# Fitting a minibinder to a YbaK domain

How can a small helical protein satisfy a surface where greasy side chains, charges and exposed backbone lie side by side? Covering nonpolar groups is generally favorable, but polar groups that lose their water need new partners. That is the problem posed by this site on a YbaK/aminoacyl-tRNA synthetase-associated domain-containing protein from Burkholderiaceae.

Target sequence: MLKLLEKREIPFSCEEHDPVLNMSESGMLTLSVVGARCKNLLLQDKKGHYFLIVTSATKSLDLAGIAEAIGSKRLSFASADTLFALLGIRTGALSPLALVNDEAKSVQLVFDDELGREGCFLFHPLENNASVSLSRSALDTFLRNIDHPASWLPLAARKSD

Starting binder, 63 residues: MRPYSREELIRIIKRMLKEGKGDSDVEYAVSMFSKGNDDPEFIYELTDDELEDFYEILLQIFQ

The two are predicted to dock like this:
């Protein structure tokens, strides 16, 4: 991944760290690179359509409302085997950067519109032991380079606890 | 790949469920694997493949 970003002259910062394997480790991870932490959810519908949903790490989604907003009837999480078959990634490494492996363009990329307020994003570069900081313009350049456009939609949130 | 034994994975998942109590994405994932079973011990009835899927989904939520 990092060599691709360099070859395409896409600006990024990268920091290596220990793999995030549970919530307590995730909550203790301190990074020097700047950017918003995201949820990256691979969802599927009953018709076999796949959606990569990207939102703020602190947002609790209303998955039923999201299904309606994207014109789907019901969404469920994809299996680990499906994640690996479509995107070639393993545990804790899912990000929009994994769409480089979606050659068939079978995954619809959906960003939460509120992420548009963030200057930079933190994503895994197909490895769970590193994080890449990308600006919005760097992300947009990457998605153009892999011919994988994103939809930016208001994603329904469940009432915060 | 399964970096953890079945017993270790169950312990990790139970910790993640405790930390994620009240999160709607966590609750949705729980409903997928509980299959309508109200008993919180449903996790011990899951296959190893189901536990791996459940763990990966929880990592997507807390990543």
């Amino acid at each position: 991944m990092l060599k691709l970003l360099e070859k395409r002259e896409i600006p990024f910062s990268c920091e290596e760290h220990d793999p995030v394997l549970n919530m307590s480790e995730s909550g203790m991870l301190t990074l020097s690179v700047v950017g918003a932490r995201c949820k990256n959810l691979l969802l599927q519908d009953k018709k076999g359509h796949y959606f990569l949903i990207v939102t703020s790490a602190t947002k609790s989604l209303d998955l039923a409302g999201i299904a309606e907003a994207i014109g789907s009837k019901r969404l469920s999480f994809a299996s680990a085997d499906t994640l690996f078959a479509l995107l070639g990634i393993r545990t804790g490494a899912l990000s929009p950067l994994a769409l480089v492996n979606d050659e068939a363009k079978s995954v619809q990329l959906v960003f939460d519109d509120e992420l548009g307020r963030e200057g930079c994003f933190l994503f895994h570069p197909l490895e769970n032991n590193a994080s890449v900081s990308l600006s919005r313009s760097a992300l947009d350049t990457f998605l153009r380079n892999i011919d994988h456009p994103a939809s930016w939609l208001p994603l329904a949130a469940r009432k915060s606890d | 790949m399964r970096p953890y034994s079945r017993e270790e994975l169950i312990r990790i998942i139970k910790r993640m469920l405790k930390e994620g109590k009240g999160d709607s994405d966590v609750e949705y994932a729980v409903s997928m694997f509980s299959k309508g079973n109200d008993d919180p011990e449903f996790i011990y009835e899951l296959t190893d493949d189901e536990l791996e899927d459940f763990y990966e989904i929880l990592l997507q939520i807390f990543q």

All structures and outcomes here are computed predictions, and real binding may differ. Each round makes replacements in the working design, the best so far, and is compared with it.

## Round 1

What happens with D23N in a binder loop and D53E in helix 4?

Result: The pair is inferior by the score and is dropped. Binder D23 forms a salt bridge with target K39 and a hydrogen bond with target S60, while binder D53 rests against target S79 and bonds to the target's A80 backbone. The variant cannot be placed reliably, so its contacts are unknown and neither replacement can be singled out.

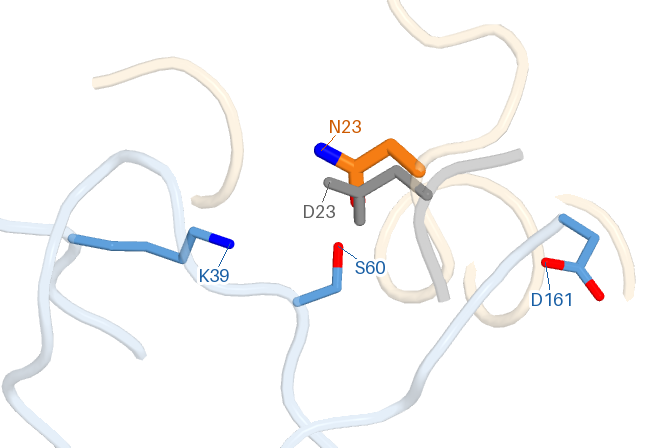
D23N near target K39, S60 and D161, with the old side chain gray, the new one orange and target residues blue. Here and below, any dashes link polar atoms that lie close in one sampled model; some don't hold up in repeat predictions, and the text doesn't count them.

## Round 2

How do D25E and Y28D fare in helix 2?

Result: They are predicted to be helpful, and both enter the working design. Binder E25 keeps the salt bridge to target K39 and the bond to the target's L61 backbone, and now also packs against target K39 and S60. Binder D28 gives up the tyrosine's contacts with target F77 and L75, but stays against target L63 and bonds to its backbone. Binder D23 loses its salt bridge. Longer reach at 25 or a compact hydrogen-bond acceptor at 28 could explain the gain.

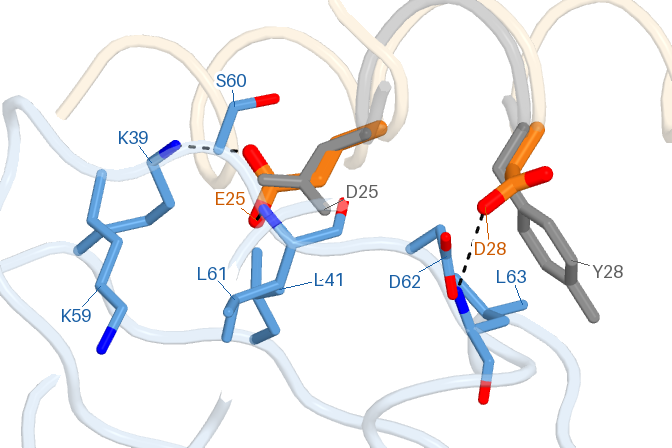
D25E and Y28D beside target K39, S60, L61, D62 and L63.

## Round 3

Does removing a helix 2 charge with E27Q matter?

Result: The replacement is predicted to be harmless, but brings no gain and is not kept. Binder E27 only grazes target R158, and Q27 has no lasting partner. So marginal a charge pairing probably contributes little.

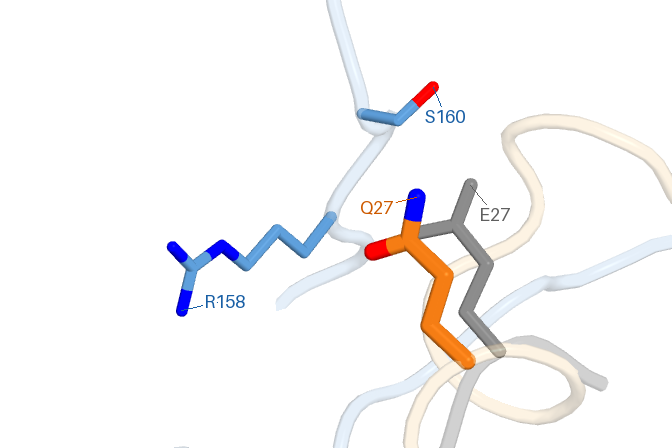
E27Q near target R158 and S160.

## Round 4

What comes of S24A in helix 2 with L59N and F62Y in helix 4?

Result: This variant is predicted to bind more weakly and is set aside. Alanine loses the serine's hydrogen bonds to target S60 and L61. Binder L59 lies against target L21, T91 and G92, whereas N59 merely brushes target L21 and N22. Binder Y62 retains contact with target M23. The losses at 24 and 59 are plausible causes, though neither is isolated.

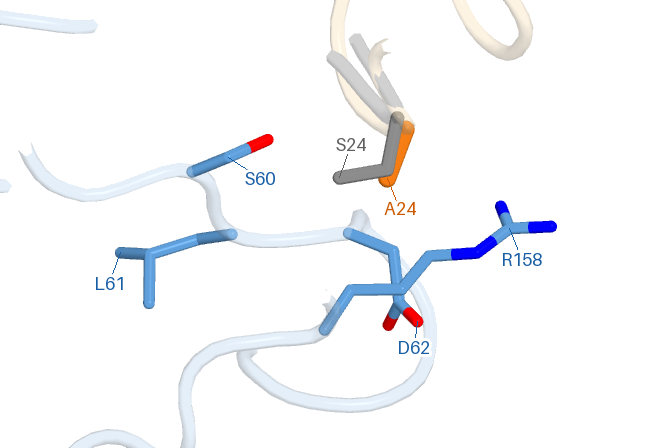
S24A among target S60, L61, D62 and R158.

## Round 5

What does an aromatic ring do in helix 4, with I57F?

Result: It is predicted to be very harmful, so isoleucine stays. Binder I57 sits against target F77, and the variant has no dependable placement. The larger ring may not fit the space that isoleucine fills.

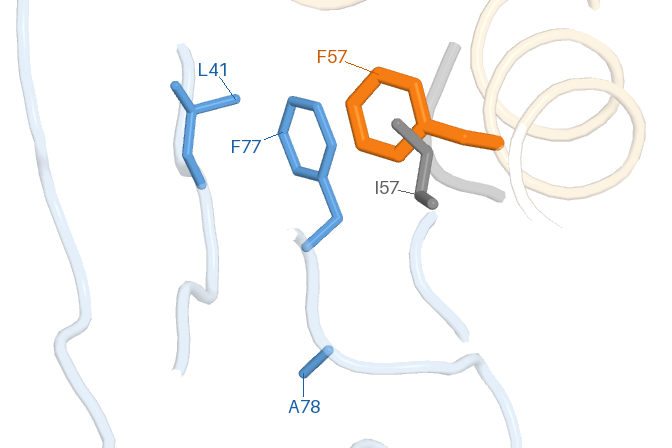
I57F beside target L41, F77 and A78.

## Round 6

How does helix 2 respond to the polar replacement M32Q?

Result: The design is predicted to bind more tightly, and Q32 is carried forward. Methionine only leans on target F77, while glutamine keeps that contact and adds a hydrogen bond to the same residue's backbone. An amide of similar length seems to satisfy a polar group without sacrificing packing.

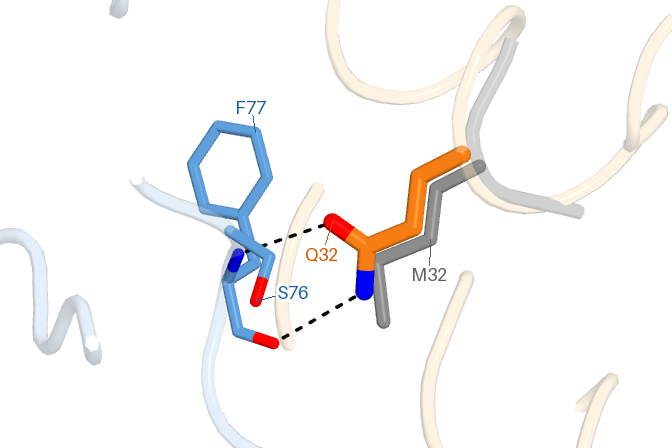
M32Q beside target S76 and F77.

## Round 7

What if F62V shrinks a side chain at the end of helix 4?

Result: Predicted binding is essentially unchanged, and the working design stays as it is. Both side chains touch target M23, and the hydrogen bond to target S26 survives because it comes from the binder's backbone. The ring appears dispensable.

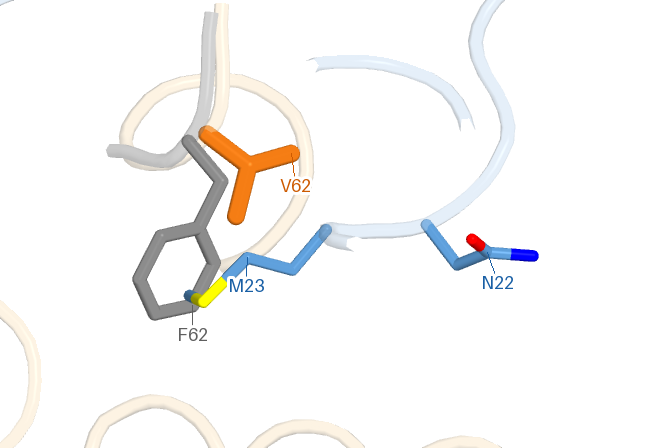
F62V near target N22 and M23.

## Round 8

What follows from S24L in helix 2 with Q60M and F62V in helix 4?

Result: The combination is superior by the score, and all three are adopted. Binder L24 trades the serine's side-chain hydrogen bonds for packing along target S60, L61 and D62. Binder M60 gives up a bond to the target's L42 backbone and nestles among target L41, L42, T91 and L94, a largely nonpolar patch suited to a flexible, greasy side chain. Binder V62 touches target N22 and M23, and binder E19 gains a bond to target S24. Since F62V alone is neutral, packing at 24 or 60 is the likelier source of the gain, though their shares cannot be separated.

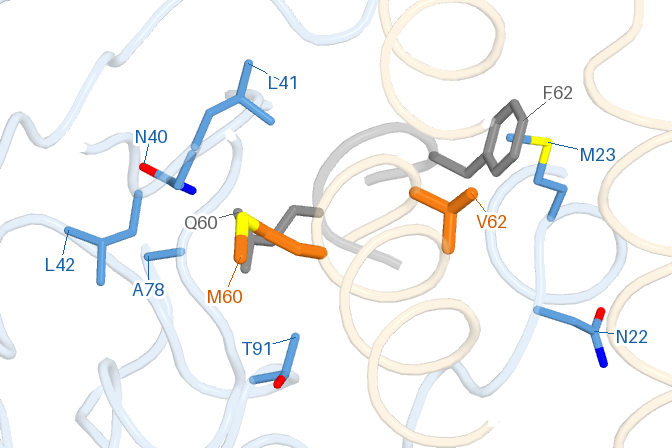
Q60M and F62V with target N22, M23, L41, L42 and T91.

## Round 9

What is the effect of D23S in the loop before helix 2?

Result: It comes out level by the score and is not retained. Binder D23 by now only skims target M23 and S60, and serine skims just the latter. With its salt bridge already gone, the charge seems to matter little.

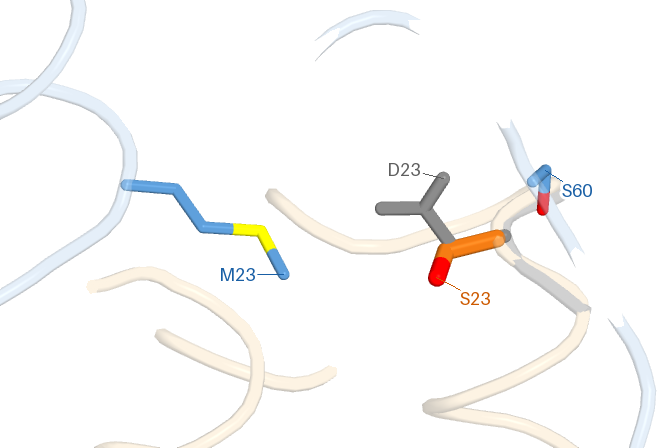
D23S near target M23 and S60.

## Round 10

And a longer side chain at that position, D23Q?

Result: Weaker binding is predicted, so D23 remains. Glutamine makes only glancing contact with target K39 and S60, which hardly explains the decline. The cost may be indirect: in helix 1, binder M16 loses target N22 and binder E19 loses its bonds to target S24.

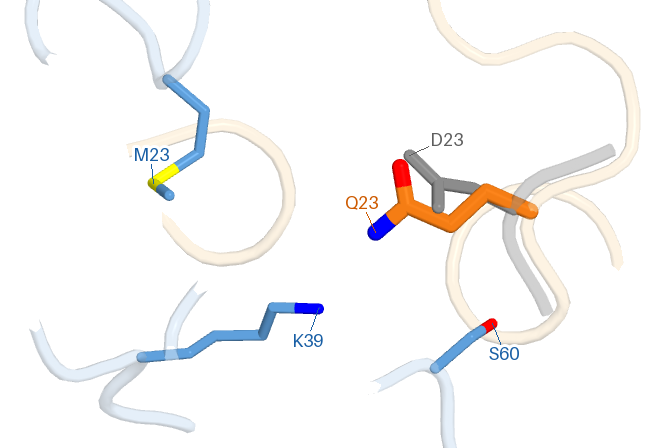
D23Q near target M23, K39 and S60.

## Round 11

What do D53N in helix 4 and Q63N at the binder's tail do together?

Result: They are predicted to be harmless, with no advantage, and neither is kept. Binder D53 scarcely reaches target S79, while N53 bonds to the target's A80 backbone. Binder N63 preserves the contacts with target V20 and G92 and adds a bond to target H124. Binder E19 loses its hold on target S24, perhaps offsetting these gains.

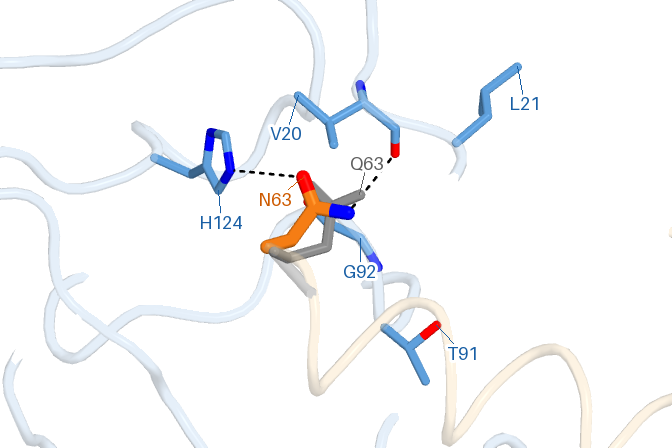
Q63N among target V20, G92 and H124.

## Round 12

What happens when D28I puts a nonpolar side chain into helix 2?

Result: The variant is predicted to bind far more weakly and is discarded. Binder D28 lies against target D62 and L63 and bonds to the latter's backbone. Isoleucine touches target L63 and F77, but its side chain cannot hydrogen-bond. Both aspartate and the original tyrosine bond to target backbone, suggesting that packing alone is insufficient here.

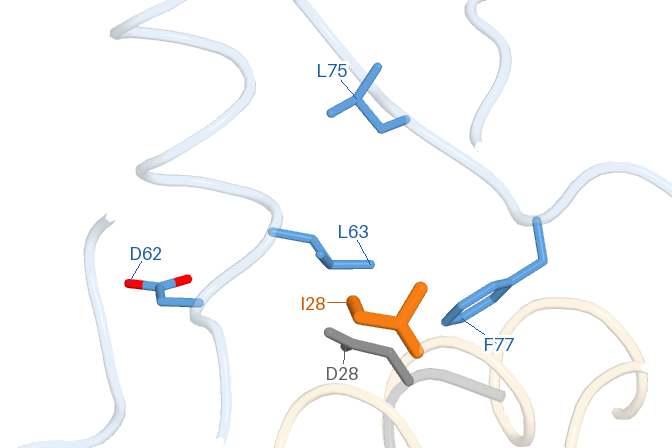
D28I with target D62, L63, L75 and F77.

## Round 13

How does added bulk in helix 4 fare, with L59W?

Result: By the score it is inferior, and leucine stays. Binder L59 touches target L21, whereas tryptophan spreads over target V20, L21, N22 and T91. Meanwhile binder M16 and E19 lose contacts with target N22 and S24, so the ring may gain its surface at the expense of helix 1.

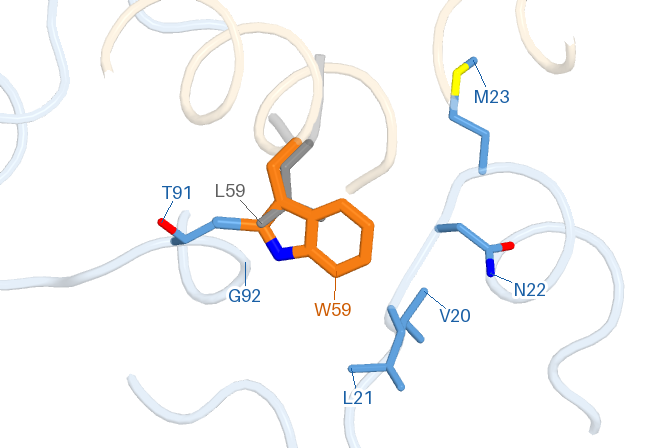
L59W among target V20, L21, N22 and T91.

## Round 14

What about P3M and Q63N, at opposite ends of the binder?

Result: Predicted binding stays about the same, and the pair is not adopted. Neither proline nor methionine at position 3 engages the target steadily. Binder N63 again bonds to target H124, while binder E19 loses some contact with target S24.

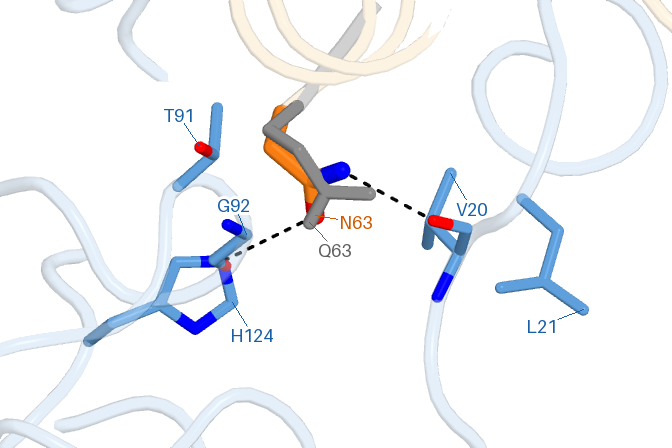
Q63N beside target V20, G92 and H124.

## Round 15

What if Q63N is paired with the loop replacement D38S?

Result: This pair is predicted to be neutral, leaving the working design unchanged. Binder position 38 has no stable target partner before or after. The bond from binder N63 to target H124 returns, and one from binder E19 to target S24 disappears. A new hydrogen bond need not be a net gain.

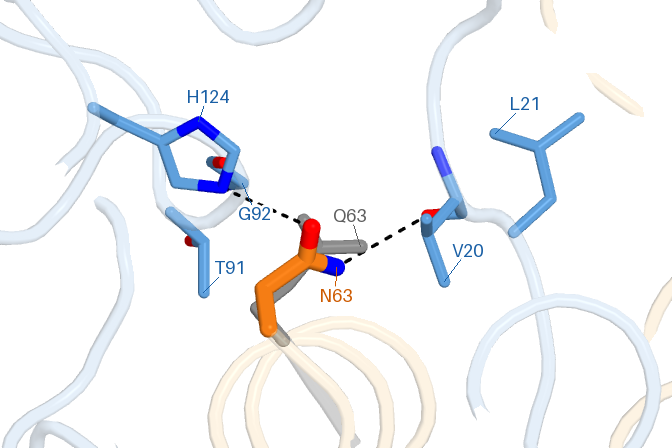
Q63N with target V20, L21, T91, G92 and H124.

## Round 16

How does I57E, a new charge in helix 4, affect the design?

Result: It is far inferior by the score and is rejected. Isoleucine packs against target F77, but no trustworthy arrangement emerges with glutamate. Burying a carboxylate beside that ring is probably costly. Together with I57F, this suggests that both shape and nonpolar character matter.

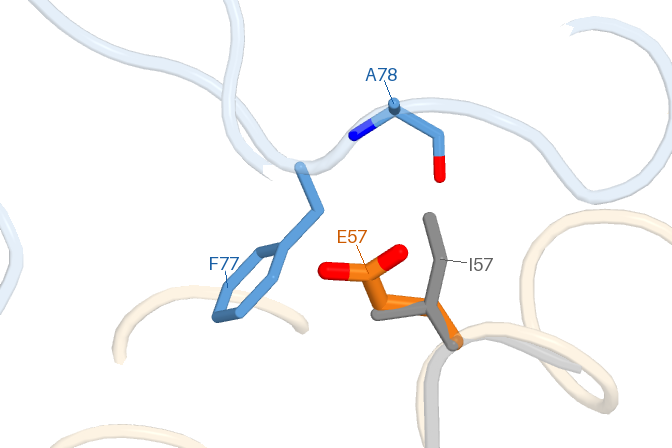
I57E, laid onto the earlier design's pose, beside target F77 and A78.

## Round 17

What does the loop replacement N37K do alongside D53N?

Result: The pair is predicted to be harmful and is left behind. Binder position 37 has no steady target contact either way, and binder N53 again bonds to the target's A80 backbone. Elsewhere, the backbone-to-backbone bond between binder E25 and target L61 disappears, as does packing of binder Q63 against target V20. The contacts do not reveal which replacement is responsible.

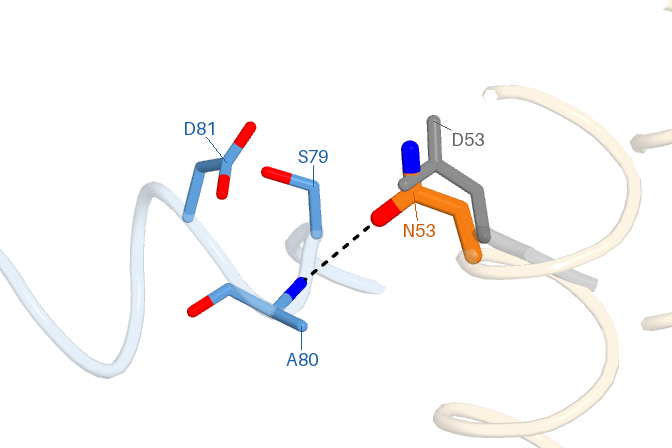
D53N near target S79, A80 and D81.

## Round 18

What comes of a positive charge in helix 2, with L24K?

Result: The variant is predicted to bind more weakly, so leucine is retained. Lysine keeps the bond from the binder's backbone to target S60 and still touches target D62, but forms no salt bridge and loses packing against target S60 and L61. Leucine probably covers this stretch better.

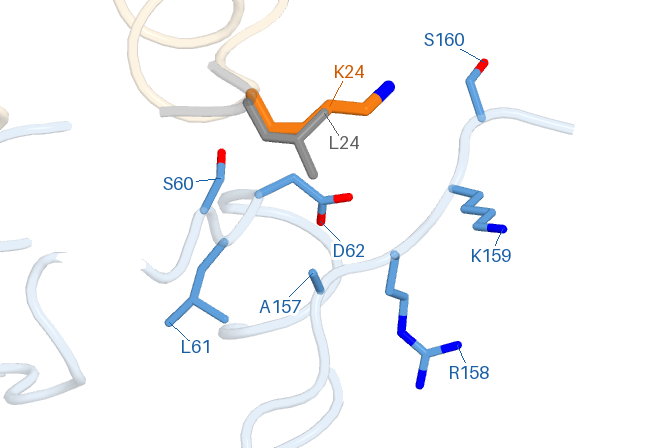
L24K with target S60, L61, D62 and R158.

## What does this target want from a binder?

The best design is the one from round 8, far superior to the start by the score and with a confidently predicted interface. It carries S24L, D25E, Y28D, M32Q, Q60M and F62V.

Final sequence: MRPYSREELIRIIKRMLKEGKGDLEVEDAVSQFSKGNDDPEFIYELTDDELEDFYEILLMIVQ

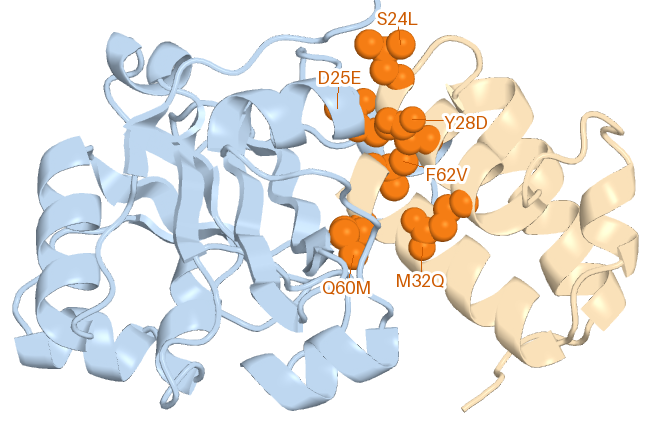
The final complex, with the target pale blue, the binder pale orange and side chains that differ from the start as orange spheres.

On helix 2, the predictions favor side chains that pack while bonding to target backbone: E25 with target L61, D28 with target L63 and Q32 with target F77. Binder E25 also pairs with the charge of target K39, and a leucine at binder position 24 covers the target's S60 to D62 stretch. Of the adopted replacements, only M32Q shows a benefit when introduced alone.

On helix 4, they favor medium-sized nonpolar side chains: I57 against target F77, L59 against target L21, and M60 among target L41, L42 and L94. Valine and phenylalanine serve about equally at 62. Helix 1 adds M16 against target N22 and E19 bonded to target S24.

The predictions most strongly disfavor phenylalanine or glutamate at binder position 57 and isoleucine at 28. They also argue against tryptophan at 59, lysine at 24 and glutamine at 23, while extra hydrogen bonds from 53 and 63 bring no net gain in the combinations tried.